User: How can a nanobody grip a site where exposed strand backbone and small polar side chains lie beside acidic loops and hydrophobic patches? Polar groups that give up water need new partners. The target is a HlyU family transcriptional regulator from Neptunomonas.

Target sequence: MSIINILTSLFSTKESREKNYQTEQYKGYVITAQPLSENGQYRINGTVTKDELSHNFIRADQFPSEALCQQETFRKAKLLIDQQGDSLFN

Starting nanobody: EVQLVESGGGVVQPGGSLRLSCAASGFTISNRIMYWYRQAAGIERELIATIISERLKEYVDSVKGRFTISRDNSENTMYLQMNSLRAEDTGLYYCARRKGIGTDEFYWGQGTLVTVSS

Predicted structure:
Amino acid sequence: MSIINILTSLFSTKESREKNYQTEQYKGYVITAQPLSENGQYRINGTVTKDELSHNFIRADQFPSEALCQQETFRKAKLLIDQQGDSLFN
Amino acid sequence: EVQLVESGGGVVQPGGSLRLSCAASGFTISNRIMYWYRQAAGIERELIATIISERLKEYVDSVKGRFTISRDNSENTMYLQMNSLRAEDTGLYYCARRKGIGTDEFYWGQGTLVTVSS
Repeated sequence: MSIINILTSLFSTKESREKNYQTEQYKGYVITAQPLSENGQYRINGTVTKDELSHNFIRADQFPSEALCQQETFRKAKLLIDQQGDSLFN
Repeated sequence: EVQLVESGGGVVQPGGSLRLSCAASGFTISNRIMYWYRQAAGIERELIATIISERLKEYVDSVKGRFTISRDNSENTMYLQMNSLRAEDTGLYYCARRKGIGTDEFYWGQGTLVTVSS
């Protein structure tokens, strides 16, 4: 079972669970967006994984919709990957 | 060298609680995907919980709502809090880390025994 399959198998079924996690692959990293619902808005929260390593990030930015927050979470993650690469994992 | 040492197992009555510990050395636990497995007699090890990040954890249905995976970065230690224990939770509990990409090879601890019996 590959590392990618591990992440996929953790979220593999859409059966009885709603899709709580949206993921995107980018330059060999997997980005998972999980916007935090706070006071009627959504805060950026995401996780970048590669090679069984992970980095969680939260930002102060808030958005009026989950979809906008999700889109911005992916954008911020791609920026982090572009700027830091594997240094994200220290 | 990578080492994992489980502790905290014991005998508990149904409905009871235990907290298992996994002390890690040779790597930093806080930035790595970590796993708990268990093995009942005569059965292959089964994955029961994964910590991907502090805000991204996954559990098999049979333990969801009863077990909580966590870690303490200052102690380089992962935990499994087990509540509302049942007889079917009896088994040898292992923490694990994959050795590399695209392999089923893991670093394992020695395991800690949990017995749920009246």

Model: It has to match hydrogen-bond geometry and shape together. All structures and binding effects here are computed, so read them as predictions rather than measurements. Numbering is sequential along each chain, with no antibody scheme, and residues belong to the binder unless marked as the target's.

User: What does R55->S do in CDR2?

Model: This mutant is predicted to bind more tightly and becomes the running best. Arginine rests against target I58. In a shifted pose, serine instead hydrogen-bonds to target Q34, N45 and N56, with a backbone bond to that glutamine too. A small hydroxyl probably suits this cluster of amides.

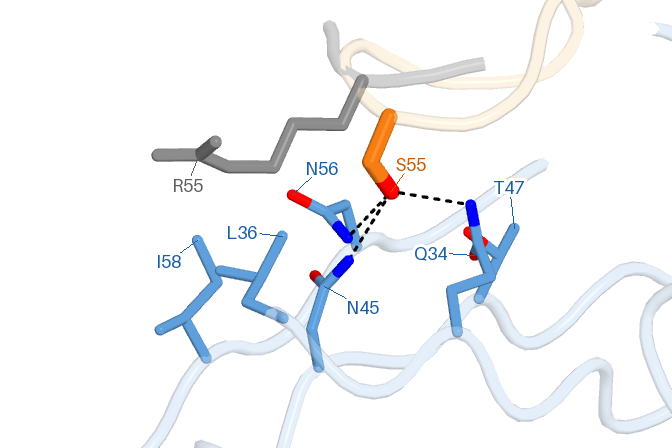
R55->S, with the old side chain gray, the new one orange, and target residues including Q34, N45, N56 and I58 blue. Each close-up shows one of several predicted models, with close polar atoms joined by dashes; a bond that most other predictions lack is treated as absent in the text.

User: With S55 in place, what about nearby S53->N?

Model: The calculation strongly disfavors it. Serine both hydrogen-bonds to target T47 and fits against it; asparagine keeps only the bond, and the pose moves. Space here may be too tight for an amide.

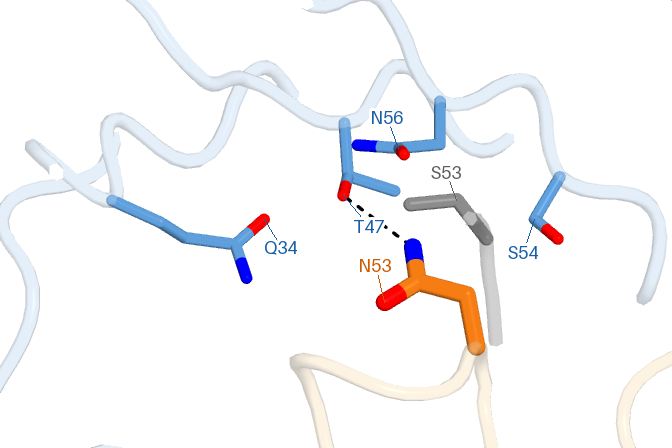
S53->N beside target T47, S54 and N56.

User: And N31->H in CDR1?

Model: It is predicted to be beneficial and joins S55 in the running best. Backbone pairing with target S54 persists. Asparagine's hydrogen bond to the backbone of target F89 gives way to bonds to the backbone of target S54 and N90, while the ring lies against target F89. Histidine seems to help by combining polar bonding with a flat packing surface.

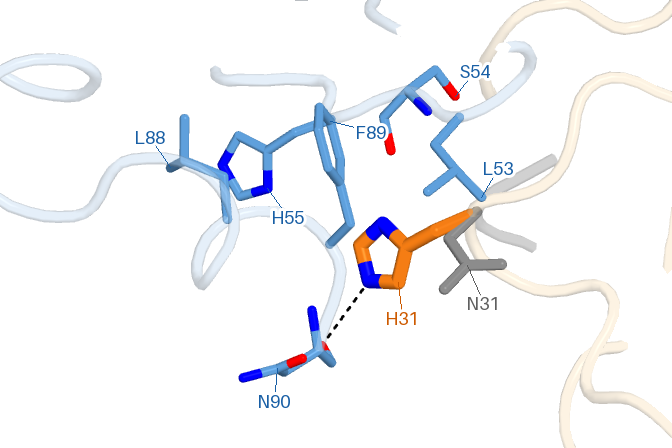
N31->H near target S54, F89 and N90.

User: How does S53->Y/R98->N fare, spanning CDR2 and CDR3?

Model: The pair is predicted to be highly deleterious. In the running best, S53 engages target T47 and R98 forms a salt bridge with target E52. The mutant cannot be placed reliably, so its contacts are unknown. Crowding by tyrosine and loss of charge are both plausible causes.

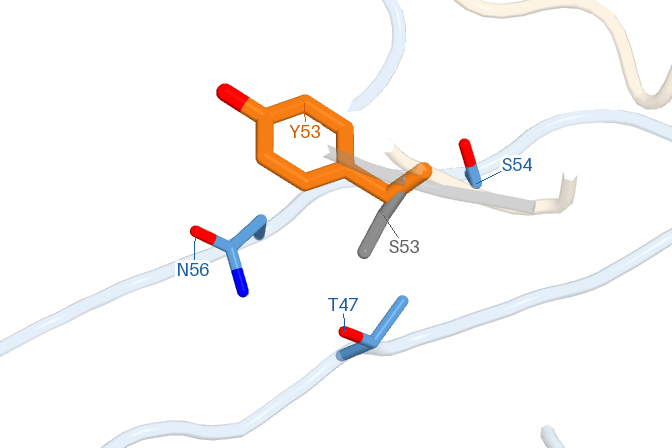
S53->Y with target T47, S54 and N56.

User: What if position 55 takes an amide, S55->N?

Model: Much weaker binding is predicted. Asparagine keeps the backbone bond with target Q34 and still reaches target N45 and N56, but loses serine's additional bond to the glutamine. The salt bridge from E58 to target R17 also goes. The longer side chain probably fits the cluster less precisely.

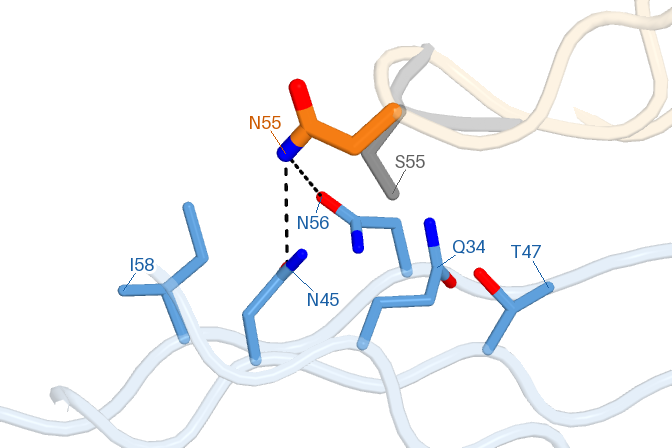
S55->N among target Q34, N45 and N56.

User: What happens with R32->T in CDR1?

Model: It is heavily disfavored by the calculation. Either residue only grazes target E52 and L53, so direct contacts don't explain this. The pose shifts, however, separating Y35 from target E52 and E58 from target F11 and R17. Arginine may support the interface indirectly.

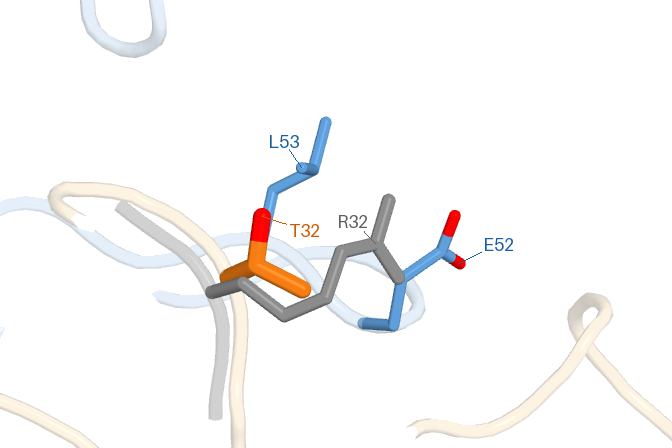
R32->T next to target E52 and L53.

User: And I52->A in CDR2?

Model: This mutant is predicted to bind far more weakly. The backbone bond to target S54 survives, but packing moves from target L7 to target F11. Despite some new contacts nearby, H31 loses its side-chain bond to target S54 and E58 its salt bridge. Isoleucine's bulk may keep the loop seated.

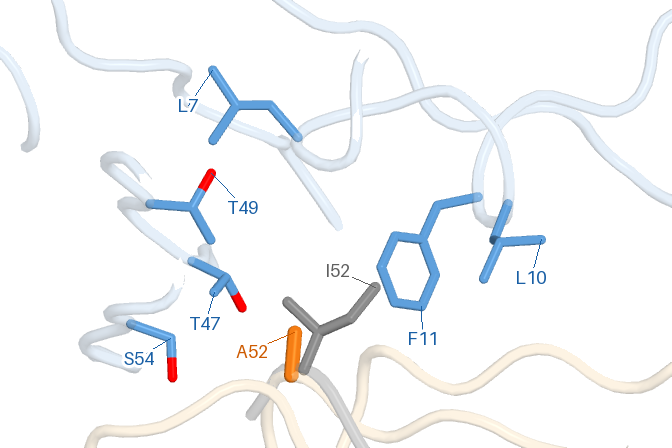
I52->A with target L7, F11 and S54.

User: What comes of H31->F/E58->D, in CDR1 and CDR2?

Model: Together they are predicted to be strongly deleterious. Phenylalanine retains backbone pairing and touches target F89 and N90, but its ring cannot make histidine's hydrogen bonds. The shorter aspartate meets target L10 in place of target F11 and R17. Either edit could be responsible.

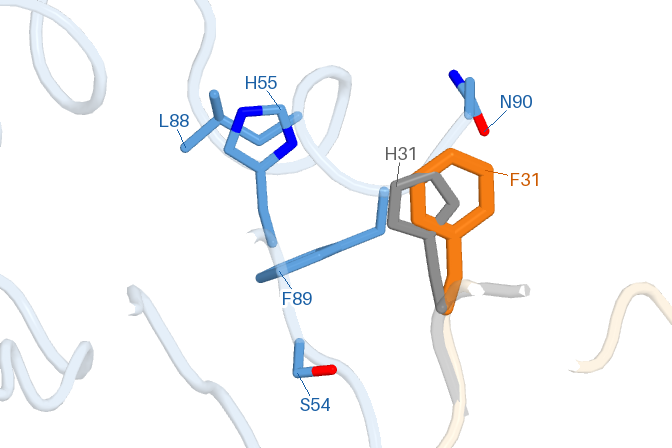
H31->F beside target S54, F89 and N90.

User: How about I33->R/I101->Y, in CDR1 and CDR3?

Model: The calculation disfavors this mutant. Position 33 still pairs with the backbone of target E52, and position 101 still leans on target D51. The pose moves and E58 leaves target F11, so the larger side chains may disturb the fit without adding partners.

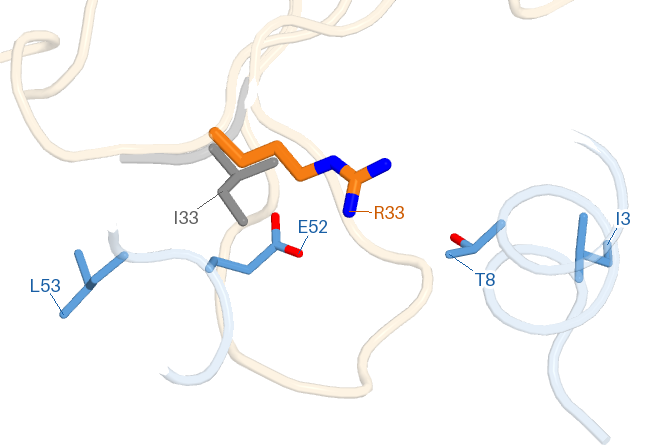
I33->R near target E52 and L53.

User: What does Y35->W do at the end of CDR1?

Model: It is predicted to bind more weakly. Tyrosine's hydrogen bond to target E52 is exchanged for nonpolar contact with target I6, and E58 loses its salt bridge. The hydroxyl appears better placed for that carboxylate than an indole.

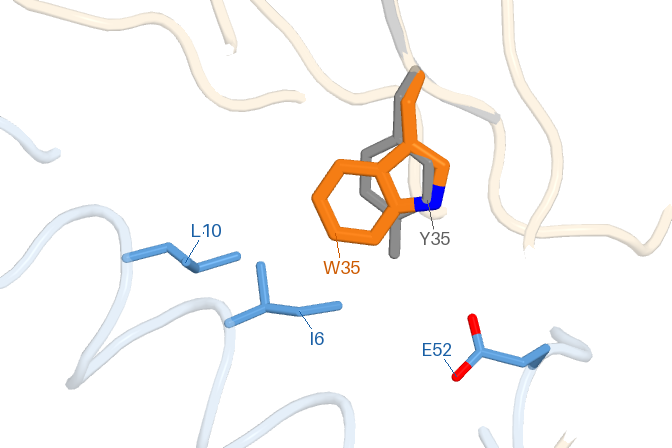
Y35->W with target I6, L10 and E52.

User: And T50->Y in CDR2?

Model: That edit is strongly disfavored by the calculation. Threonine touches target L10, and tyrosine reaches target I6 as well. But the binder shifts, parting H31 from target N90, S55 from target N56 and L56 from target Q34. The ring seems to gain local packing at the wider interface's expense.

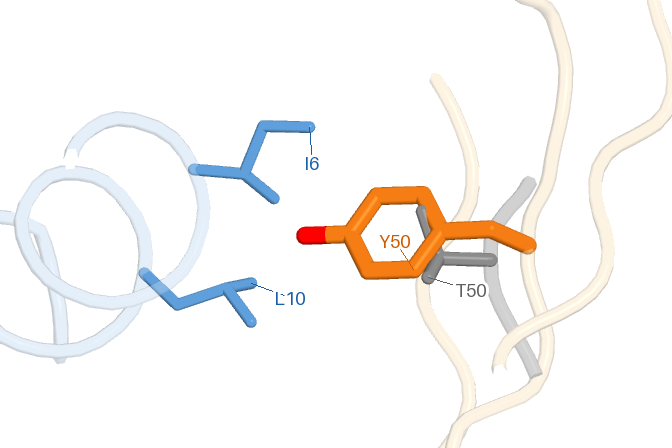
T50->Y beside target I6 and L10.

User: What about R98->K/I101->P, both in CDR3?

Model: The calculation favors the pair, and both edits enter the running best. Lysine preserves the salt bridge to target E52, and proline the contact with target D51. Proline might stiffen the loop, but the contacts don't explain the gain, and neither edit can be credited alone. The bridge from E58 to target R17 disappears here too, suggesting it is dispensable.

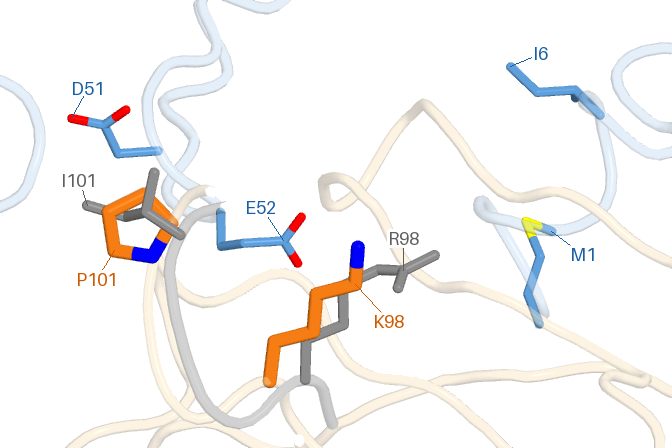
R98->K/I101->P near target D51 and E52.

User: On that background, how does E54->L/L56->M in CDR2 fare?

Model: Weaker binding is predicted. Position 54 hardly meets the target either way. Methionine keeps leucine's contacts with target T32, Q34 and T47, but loses target Y21 as the pose shifts. That loss may matter, though removing the charge at 54 could too.

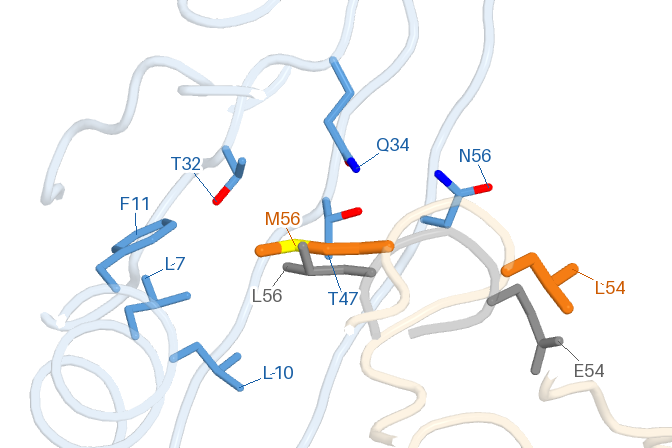
E54->L/L56->M with target T32, Q34, T47 and N56.

User: And L56->H alone?

Model: It is predicted to be deleterious. In an altered pose, histidine touches target Y21 and Q34 but leaves target T32 and T47. A flat, polar ring probably covers the threonines less well than leucine does.

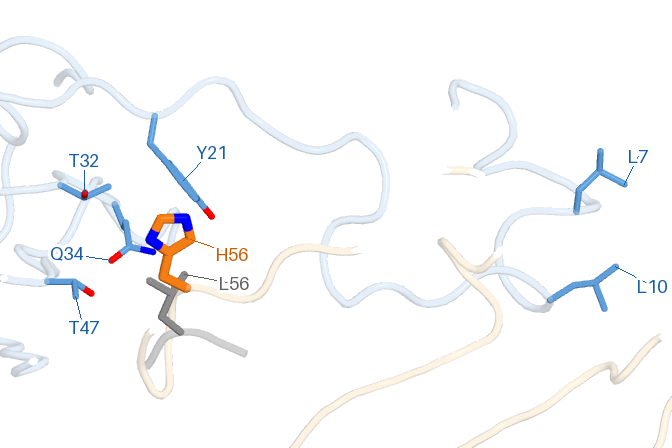
L56->H among target Y21, T32, Q34 and T47.

User: What does G100->Y do in CDR3?

Model: It is predicted to be roughly neutral, and the running best keeps glycine. Glycine only brushes target E52, and tyrosine finds no lasting partner even though the pose moves. The ring may simply face solvent.

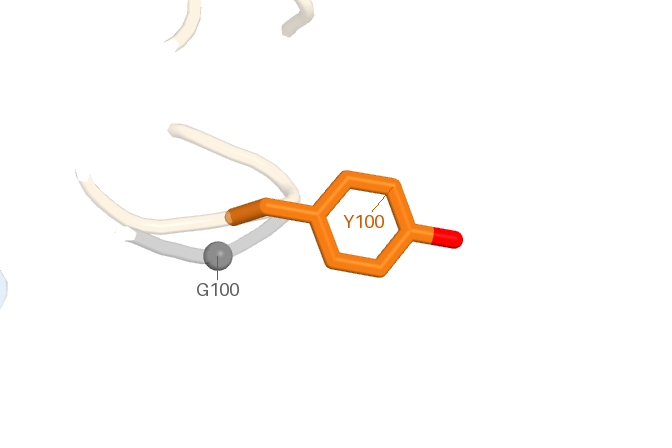
G100->Y, with no target residue close enough to draw.

User: Back in CDR2, what about L56->V?

Model: This mutant is predicted to bind much more weakly. Of leucine's partners, only target Y21 remains; the pose shifts and S55 loses a hydrogen bond to target Q34. Valine is hydrophobic too, but apparently too short to span the patch.

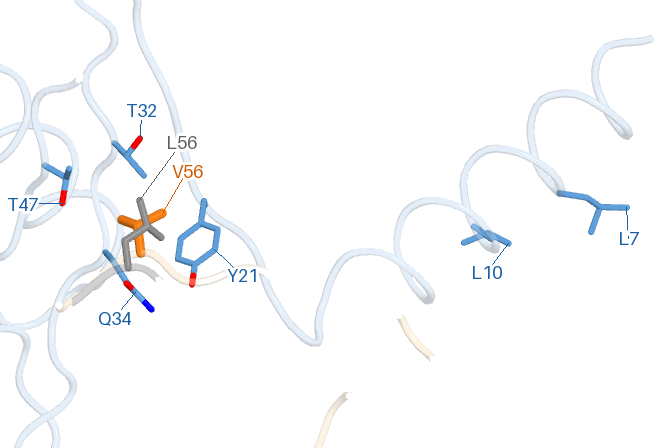
L56->V among target Y21, T32, Q34 and T47.

User: How does R32->A in CDR1 turn out?

Model: The calculation strongly disfavors it and yields no dependable pose. Arginine's slight contact with target E52 and L53 cannot account for that. As the threonine mutant also suggests, it may shape the loop or supply useful charge near an acidic surface.

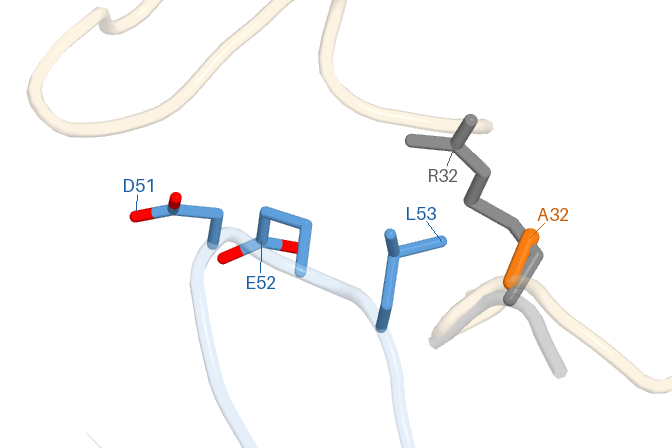
R32->A laid onto the earlier design's pose, near target D51, E52 and L53.

User: And T50->S/S55->N in CDR2?

Model: A large deleterious effect is predicted. The pose changes, position 50 loses its faint touch on target F11, and asparagine again misses a bond to target Q34. S55->N is strongly disfavored alone on an earlier background, so it may suffice to explain this.

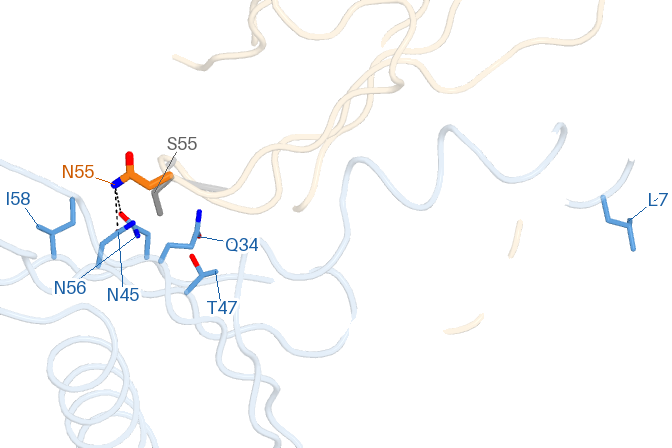
S55->N beside target Q34, N45 and N56.

User: What about H31->M in CDR1?

Model: It is disfavored by the calculation. In a shifted pose, methionine keeps the backbone pairing with target S54 and the packing against target F89, but lacks histidine's extra bond to the target S54 backbone. Packing alone seems a poorer match here.

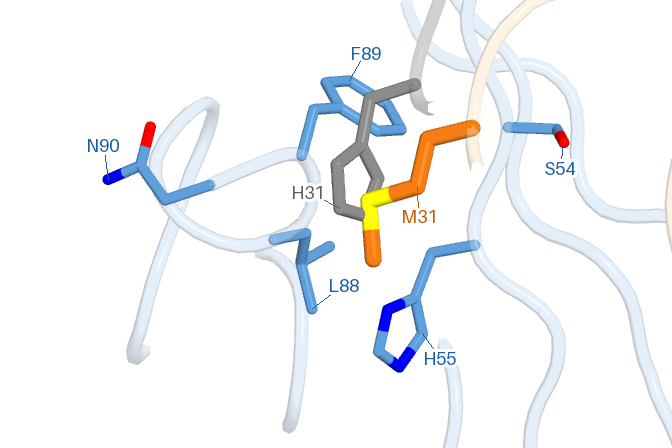
H31->M near target S54, F89 and N90.

User: Which design is best overall?

Model: The one carrying N31->H/R55->S/R98->K/I101->P. It is predicted to bind far more tightly than the start, with a confidently modeled interface.

Final sequence: EVQLVESGGGVVQPGGSLRLSCAASGFTISHRIMYWYRQAAGIERELIATIISESLKEYVDSVKGRFTISRDNSENTMYLQMNSLRAEDTGLYYCARKKGPGTDEFYWGQGTLVTVSS

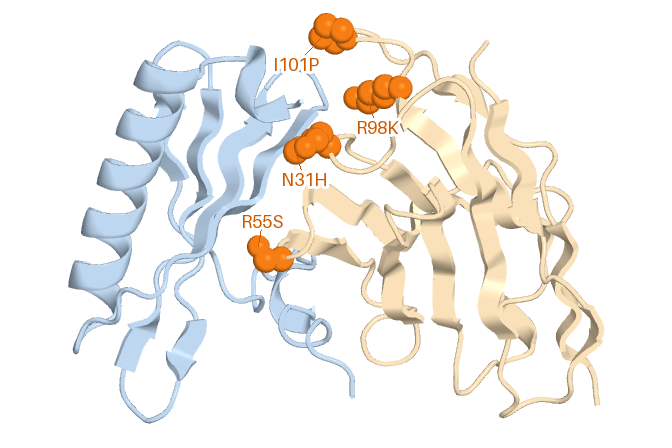
The final complex, with the target pale blue, the binder pale orange and side chains that differ from the start as orange spheres.

User: So what does this target want from a binder?

Model: The predictions favor backbone hydrogen bonds from positions 31, 33 and 52 to target E52 and S54, surrounded by closely fitted side chains. Histidine at 31 offers both hydrogen bonding and packing against target F89. Small serines at 53 and 55 suit target T47 and the neighboring amides, while isoleucine at 52 and leucine at 56 supply hydrophobic bulk and reach. The acidic loop at target D51 and E52 is best met by the Y35 hydroxyl and by positively charged K98 together with P101.

The predictions also favor keeping R32 despite its sparse contacts. They argue against enlarging the serines, shortening I52 or L56, putting a purely nonpolar side chain at 31, or adding aromatic bulk at 35 or 50.